The target is an invasion associated locus B family protein from Tardiphaga sp.

Target sequence: MKRLMVAGLLACAASAAHAQLEPKMIGNWMVSSETAPSGSGRIFTAVTSGRTMALSVRCIAKRLNLTLFPVTSGTTPRAAGDQFRVRFRVDALPDLDTNARALDTQVIQIDPDKRIVKAIRDAREIVVRLTAPMGVTEMLAYDAAGAQKALVDVIRECPLD

Starting minibinder sequence: MKSEKEIILELFEKFKALAEEGASEEAEIVLLQIFDYVDNPEDKFSLLHIAALFRAIRYASSKKEADYYRKRFFEEFEKLYEKFKKSQ

Computed backbone of the complex, before any changes:
Amino acid sequence: MKRLMVAGLLACAASAAHAQLEPKMIGNWMVSSETAPSGSGRIFTAVTSGRTMALSVRCIAKRLNLTLFPVTSGTTPRAAGDQFRVRFRVDALPDLDTNARALDTQVIQIDPDKRIVKAIRDAREIVVRLTAPMGVTEMLAYDAAGAQKALVDVIRECPLD
Amino acid sequence: MKSEKEIILELFEKFKALAEEGASEEAEIVLLQIFDYVDNPEDKFSLLHIAALFRAIRYASSKKEADYYRKRFFEEFEKLYEKFKKSQ
């Protein structure tokens, strides 16, 4: 329930009408902001696209949100509720592990971790290793150029310290 | 033989027709096919925005919220579709 509502709220970030900032590119990131669906507060979004899935970093109601979603028809379908092990390799830093779950057949919500978001902020290259329940591994690569500037608003609203 | 532009426009029309019927998984699959043909980064990010709005319809907690996101979805979809109709 909460995860589906959070996913809905993430999608809702695009709903605020004429007063919202148009999406813009900063390096390889799309950044935007919207009034939250509740009518108070703002949702800050930075998204970078890989070959098959986009990586989204958001601050929603002071909470970090981290998702993967497909950008090609060739992605492997998943079942809602499927749980994944996730490993972030950011530049030459030690790997950072977390968990994720599928919200539906397409979208994966990654448990946010301030250490991981901090690494993403400073990243030039991100590789995400996604391990499915049956052990099948998928590697997702991102050119994260511009991340530090792109995530300024997200981090201001969701401090990493 | 269909050009790539003709294929993309047919996918836009197919997606539009499915989306008018409802925010279905079938419609989303067609949207992903559009992603396959779009190379321009700004257009890909426009598609990401459209996909987010489409999912907002599916996950809305009330009919009022869903109707709002449906309106926003079609507004942004038509902007991108018009861009592709006019492009070379």

All structures and outcomes here are model predictions, untested by experiment.

## Design 1: R55->I

Taken on its own, the binder mutation R55->I was predicted to favor binding greatly. In helix 3, arginine had rested against target Q106 and V107; isoleucine met F69 and V107. The binder shifted, adding contacts that included its A51 against target F69. A branched hydrocarbon probably suited this nonpolar patch better than a long, charged side chain. This design became the current lead.

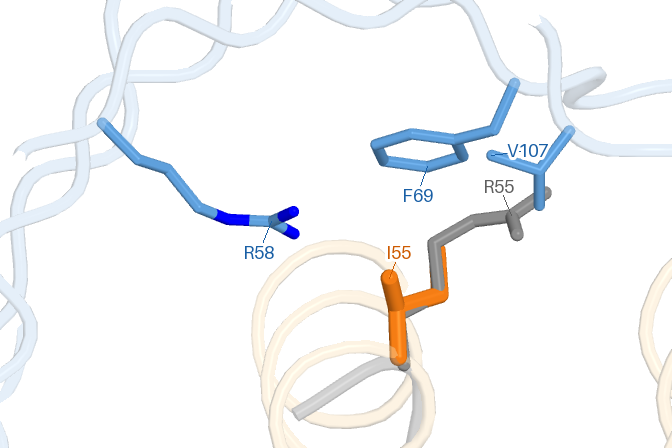
R55->I near target R58, F69 and V107, with the old binder overlaid on the new pose (old side chain gray, new orange, target blue). Dashes in these pictures mark polar contacts in a single prediction; the text goes by what most predictions agree on, which may be fewer bonds.

## Design 2: E28->H/D36->N

In the E28->H/D36->N variant, predicted binding was weaker than in the current lead. In helix 2, histidine still touched target Q106, but asparagine lost the aspartate's hydrogen bonds to target T72 and the S73 backbone. That thinner network may explain the decline, although neither mutation was isolated. Both were dropped.

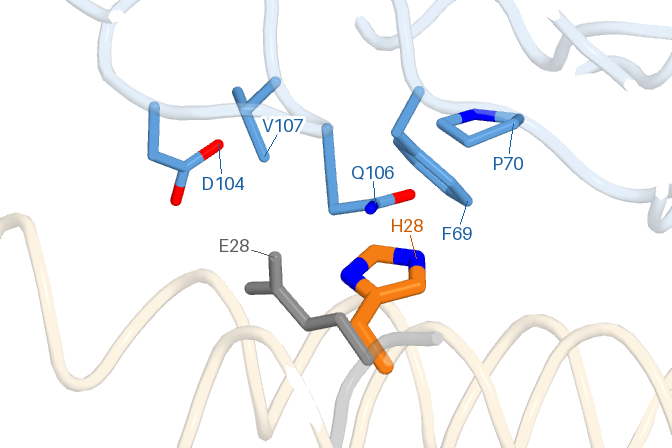
E28->H near target D104, Q106 and V107.

## Design 3: F45->L/A52->V

Scoring F45->L/A52->V suggested much better binding. In helix 3, leucine retained target M25 and M30 and added P23 and K24. Valine settled against target T45 and F69, plausibly filling space left by alanine, which had only grazed the surface. Both mutations joined the current lead.

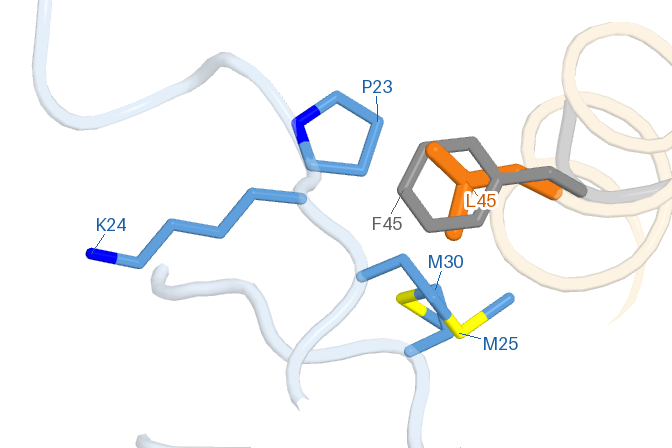
F45->L beside target P23, K24, M25 and M30.

## Design 4: D36->P

By itself, D36->P was predicted to disfavor binding severely and was rejected. The hydrogen bonds to target T72 and S73 vanished, leaving this position without a stable contact. Proline lacks a polar side chain and may also have distorted helix 2.

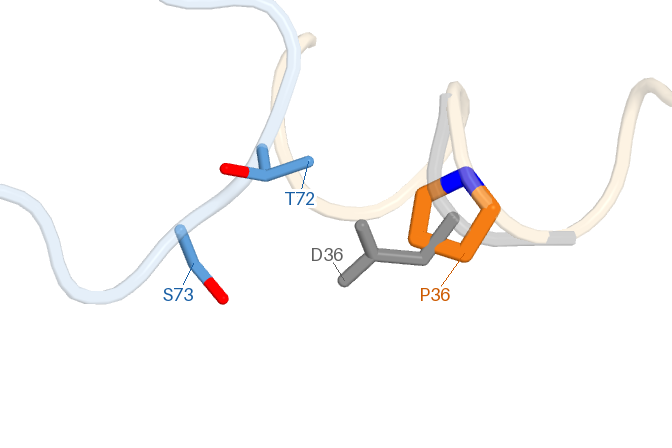
D36->P beside target T72 and S73.

## Design 5: E65->T/Y68->L

In the E65->T/Y68->L variant, modelled binding was far weaker, so the current lead stood. In helix 4, glutamate had hydrogen-bonded to target S40, while tyrosine lay along target E34 to P37. The variant could not be placed reliably, leaving its contacts unknown.

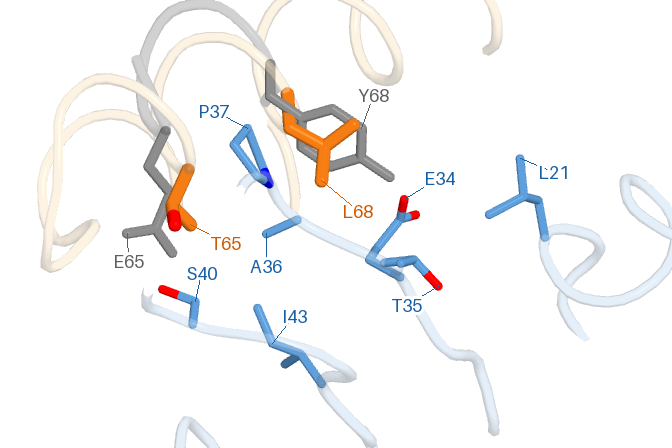
E65->T/Y68->L overlaid on the earlier pose, near target E34 to P37 and S40.

## Design 6: E25->T/E28->L

Scoring E25->T/E28->L suggested much poorer binding, and this helix 2 pair was discarded. Threonine touched target T105 without the glutamate's hydrogen bond, and binder Y59 lost its hydrogen bond to target D104. These losses may have outweighed the removal of binder E28's negative charge from beside that same aspartate.

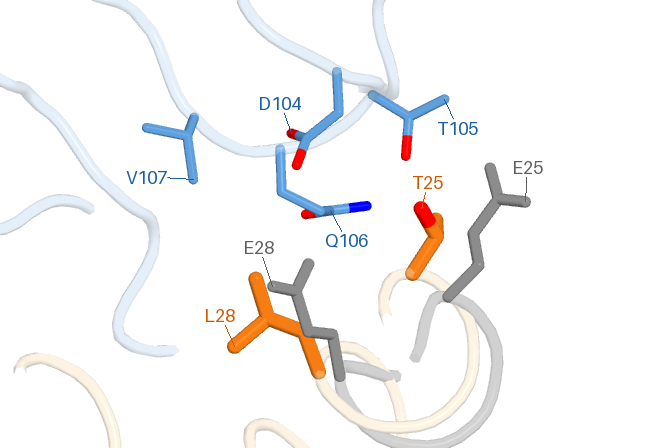
E25->T/E28->L near target D104, T105 and Q106.

## Design 7: K64->P/Y68->A

Taken as a pair, K64->P/Y68->A was predicted to disfavor binding and was not kept. Proline gave up the lysine's contact with target P37. Alanine reached only P37, losing the tyrosine's packing and hydrogen bonds along target E34 to A36. Helix 4 probably covered this stretch too thinly.

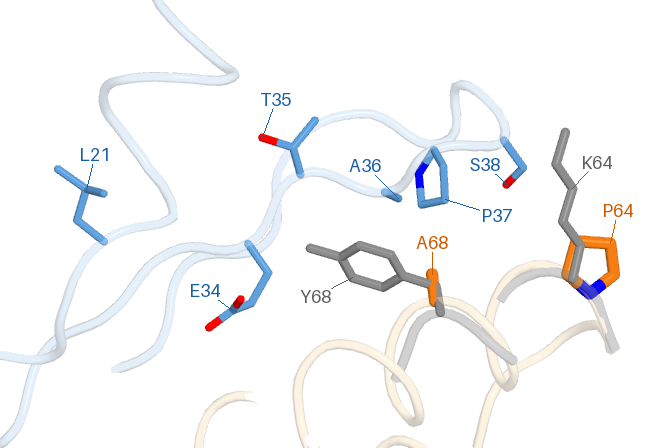
K64->P/Y68->A beside target E34 to S38.

## Design 8: H49->I/I55->L

In the H49->I/I55->L variant, computed binding was far weaker than in the current lead, which was retained. Both helix 3 positions kept their target partners: P23 and M30 for 49, F69 and V107 for 55. Elsewhere, binder E28 lost target Q106, and binder L45 lost target P23 and K24. Altered shape may have disturbed the fit, but the contacts hardly explain so large a drop.

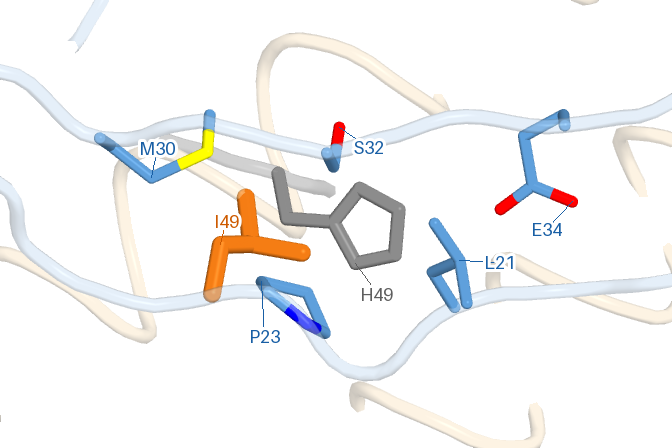
H49->I near target P23, M30 and E34.

## Design 9: K44->F/A56->D

Scoring K44->F/A56->D suggested better binding. Lysine had lacked a lasting partner, whereas phenylalanine lay against target S49 and V71. Aspartate formed a salt bridge with target R58, which alanine had scarcely reached. Added packing, charge pairing or both could account for the gain, and both helix 3 mutations entered the current lead.

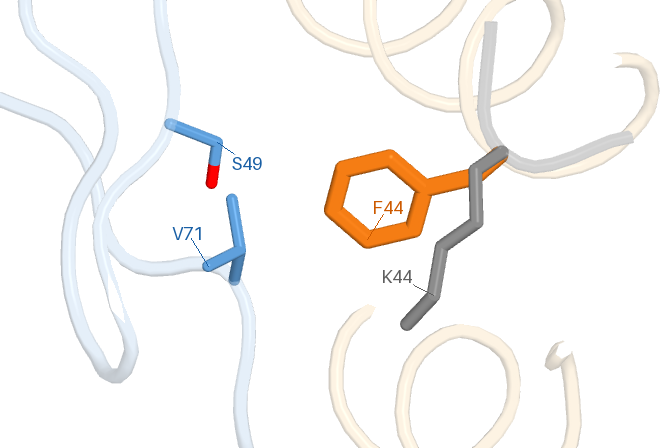
K44->F beside target S49 and V71.

## Design 10: L32->N/Y69->W

Taken together, L32->N/Y69->W appeared binding-neutral in the model and was not adopted. In helix 2, asparagine lost the leucine's contact with target V71 but gained a hydrogen bond to Q106 and a backbone-to-backbone bond with S73. In helix 4, tryptophan extended from target I43 to E34 and P37 while neighboring hydrogen bonds disappeared. Gains and losses may have cancelled.

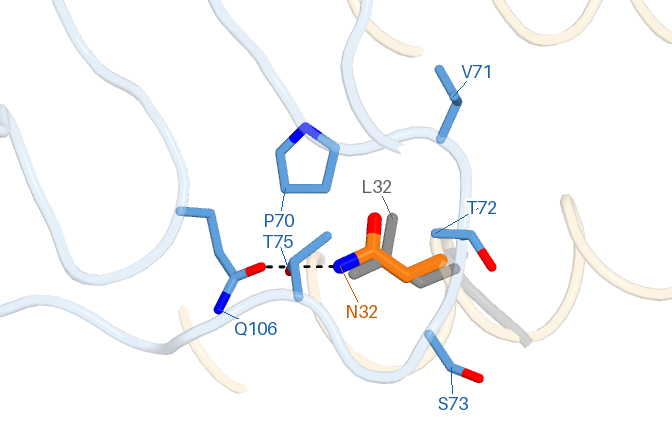
L32->N near target P70 to S73, T75 and Q106.

## Design 11: L32->N/S46->A

In the L32->N/S46->A variant, predicted binding was about as strong as in the current lead, which stood. Asparagine again exchanged some packing for hydrogen bonds with target S73 and Q106, apparently an even trade. Neither serine nor alanine at 46, in helix 3, engaged the target consistently.

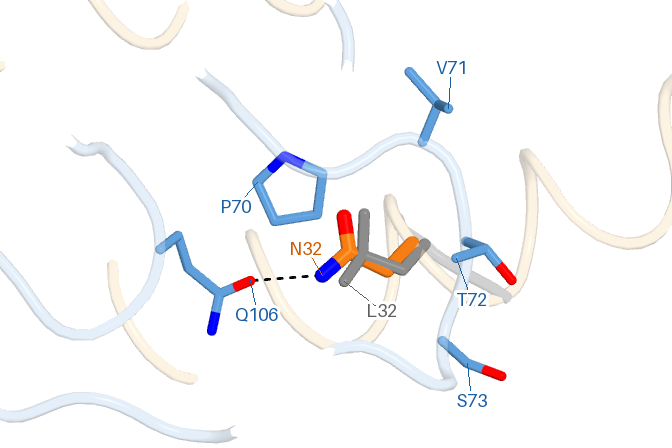
L32->N beside target P70 to S73 and Q106.

## Design 12: Y69->W

Scoring Y69->W alone suggested essentially unchanged binding, so tyrosine stayed. The larger ring added target E34 and P37 to its I43 contact, and binder H49 replaced binder Y68 in hydrogen-bonding to E34. Binder K64 lost target P37, and binder E65 its bond to target S40. Tryptophan seemed merely to redistribute the interactions.

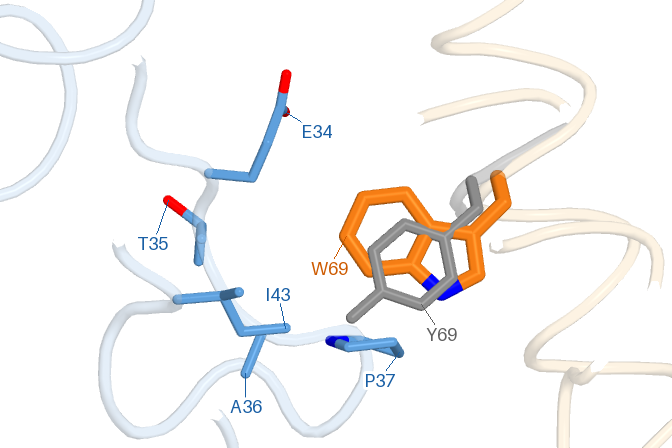
Y69->W near target E34, P37 and I43.

## Design 13: Y68->W

On its own, Y68->W was predicted to be roughly neutral and was set aside. Tryptophan kept target A36 and P37 but lost the tyrosine's hydrogen bonds, while binder H49 gained one to target E34. Given the poorer leucine and alanine variants, an aromatic ring may matter more here than the hydroxyl, although each carried a second mutation.

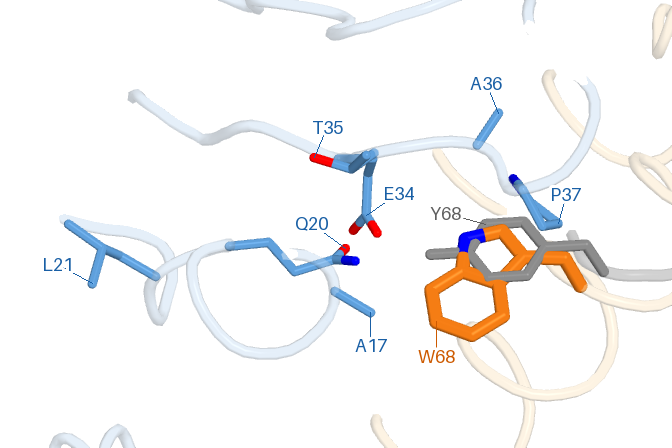
Y68->W beside target E34 to P37.

## Design 14: I29->V/L32->M

In the I29->V/L32->M variant, modelled binding roughly matched the current lead, and neither mutation was kept. Binder residue 29 only brushed target Q106 in either form. Methionine stayed against the target's P70 to S73 loop, exchanging V71 for Q106, which again suggested that position 32 was tolerant.

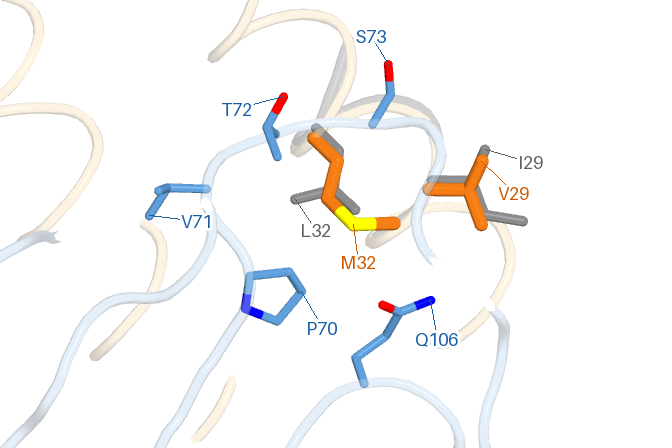
I29->V/L32->M near target P70 to S73 and Q106.

## Design 15: D56->E/S61->A

Scoring D56->E/S61->A suggested poorer binding, and the pair was dropped. Glutamate preserved the salt bridge to target R58, but binder loop residue 61 lost its faint contact with target S40, and binder F44 left target V71. The longer acid may have nudged helix 3, though either mutation could be responsible.

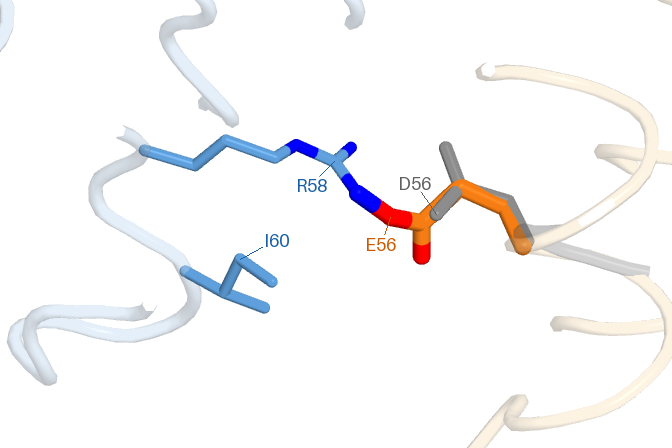
D56->E beside target R58 and I60.

## Design 16: L45->F

Taken alone, the reversion L45->F appeared binding-neutral in the model, so leucine remained. Phenylalanine held target M25 and M30 while trading P23 and K24 for N28 and W29. This pointed to A52->V as the likelier source of the gain in design 3, although the background had since changed.

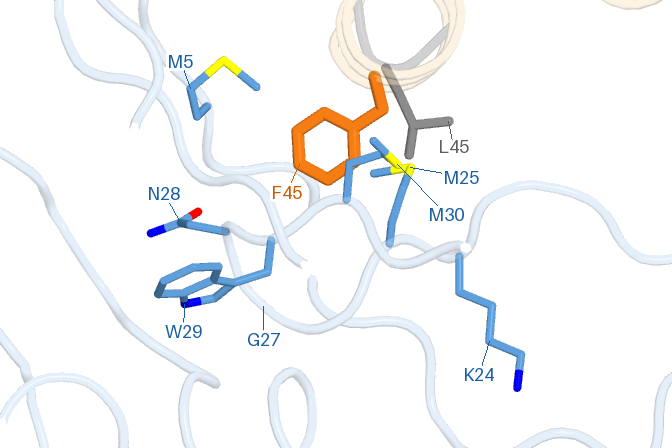
L45->F near target M25, N28, W29 and M30.

## Design 17: E28->D

In the E28->D variant, predicted binding was about equal to that of the current lead, which was kept. The shorter acid still touched target Q106 but no longer sat close to D104, suggesting that this like-charge approach had cost little.

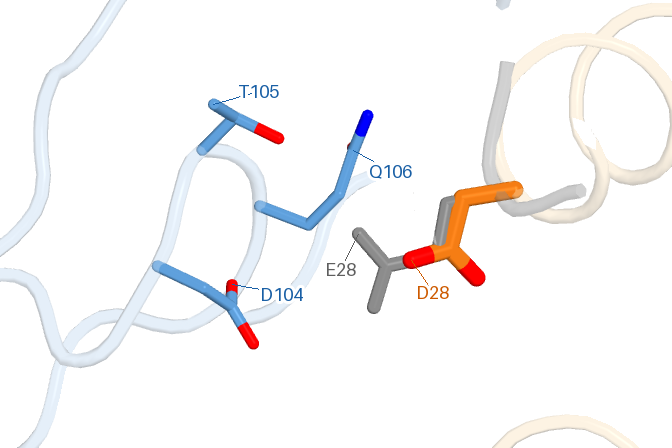
E28->D beside target D104, T105 and Q106.

## What the predictions favor

The best design was design 9, carrying K44->F/F45->L/A52->V/R55->I/A56->D, with predicted binding far better than at the start.

Final sequence: MKSEKEIILELFEKFKALAEEGASEEAEIVLLQIFDYVDNPEDFLSLLHIAVLFIDIRYASSKKEADYYRKRFFEEFEKLYEKFKKSQ

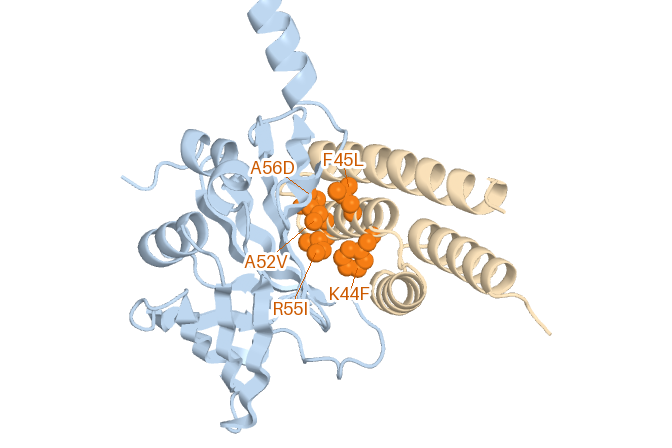
The final complex, with the target pale blue, the binder pale orange and the mutated side chains as orange spheres.

The predictions favor a nonpolar face on binder helix 3: isoleucine at 55 against target F69 and V107, probably valine at 52 against target T45 and F69, and leucine or phenylalanine at 45 against target M25 and M30. Phenylalanine at 44, near target V71, and aspartate at 56, opposite target R58, are favored as a pair. Around this core, the models prefer aspartate at binder position 36 for target T72 and S73, and an aromatic ring at 68 over target A36 and P37.

Binder positions 32 and 69 tolerated the alternatives tried. The predictions argue against arginine at 55 and proline at 36. Less specifically, because the mutations came in pairs, they also disfavor shrinking 68 while changing its neighbors, replacing both acids at 25 and 28 or at 28 and 36, H49->I/I55->L and D56->E/S61->A.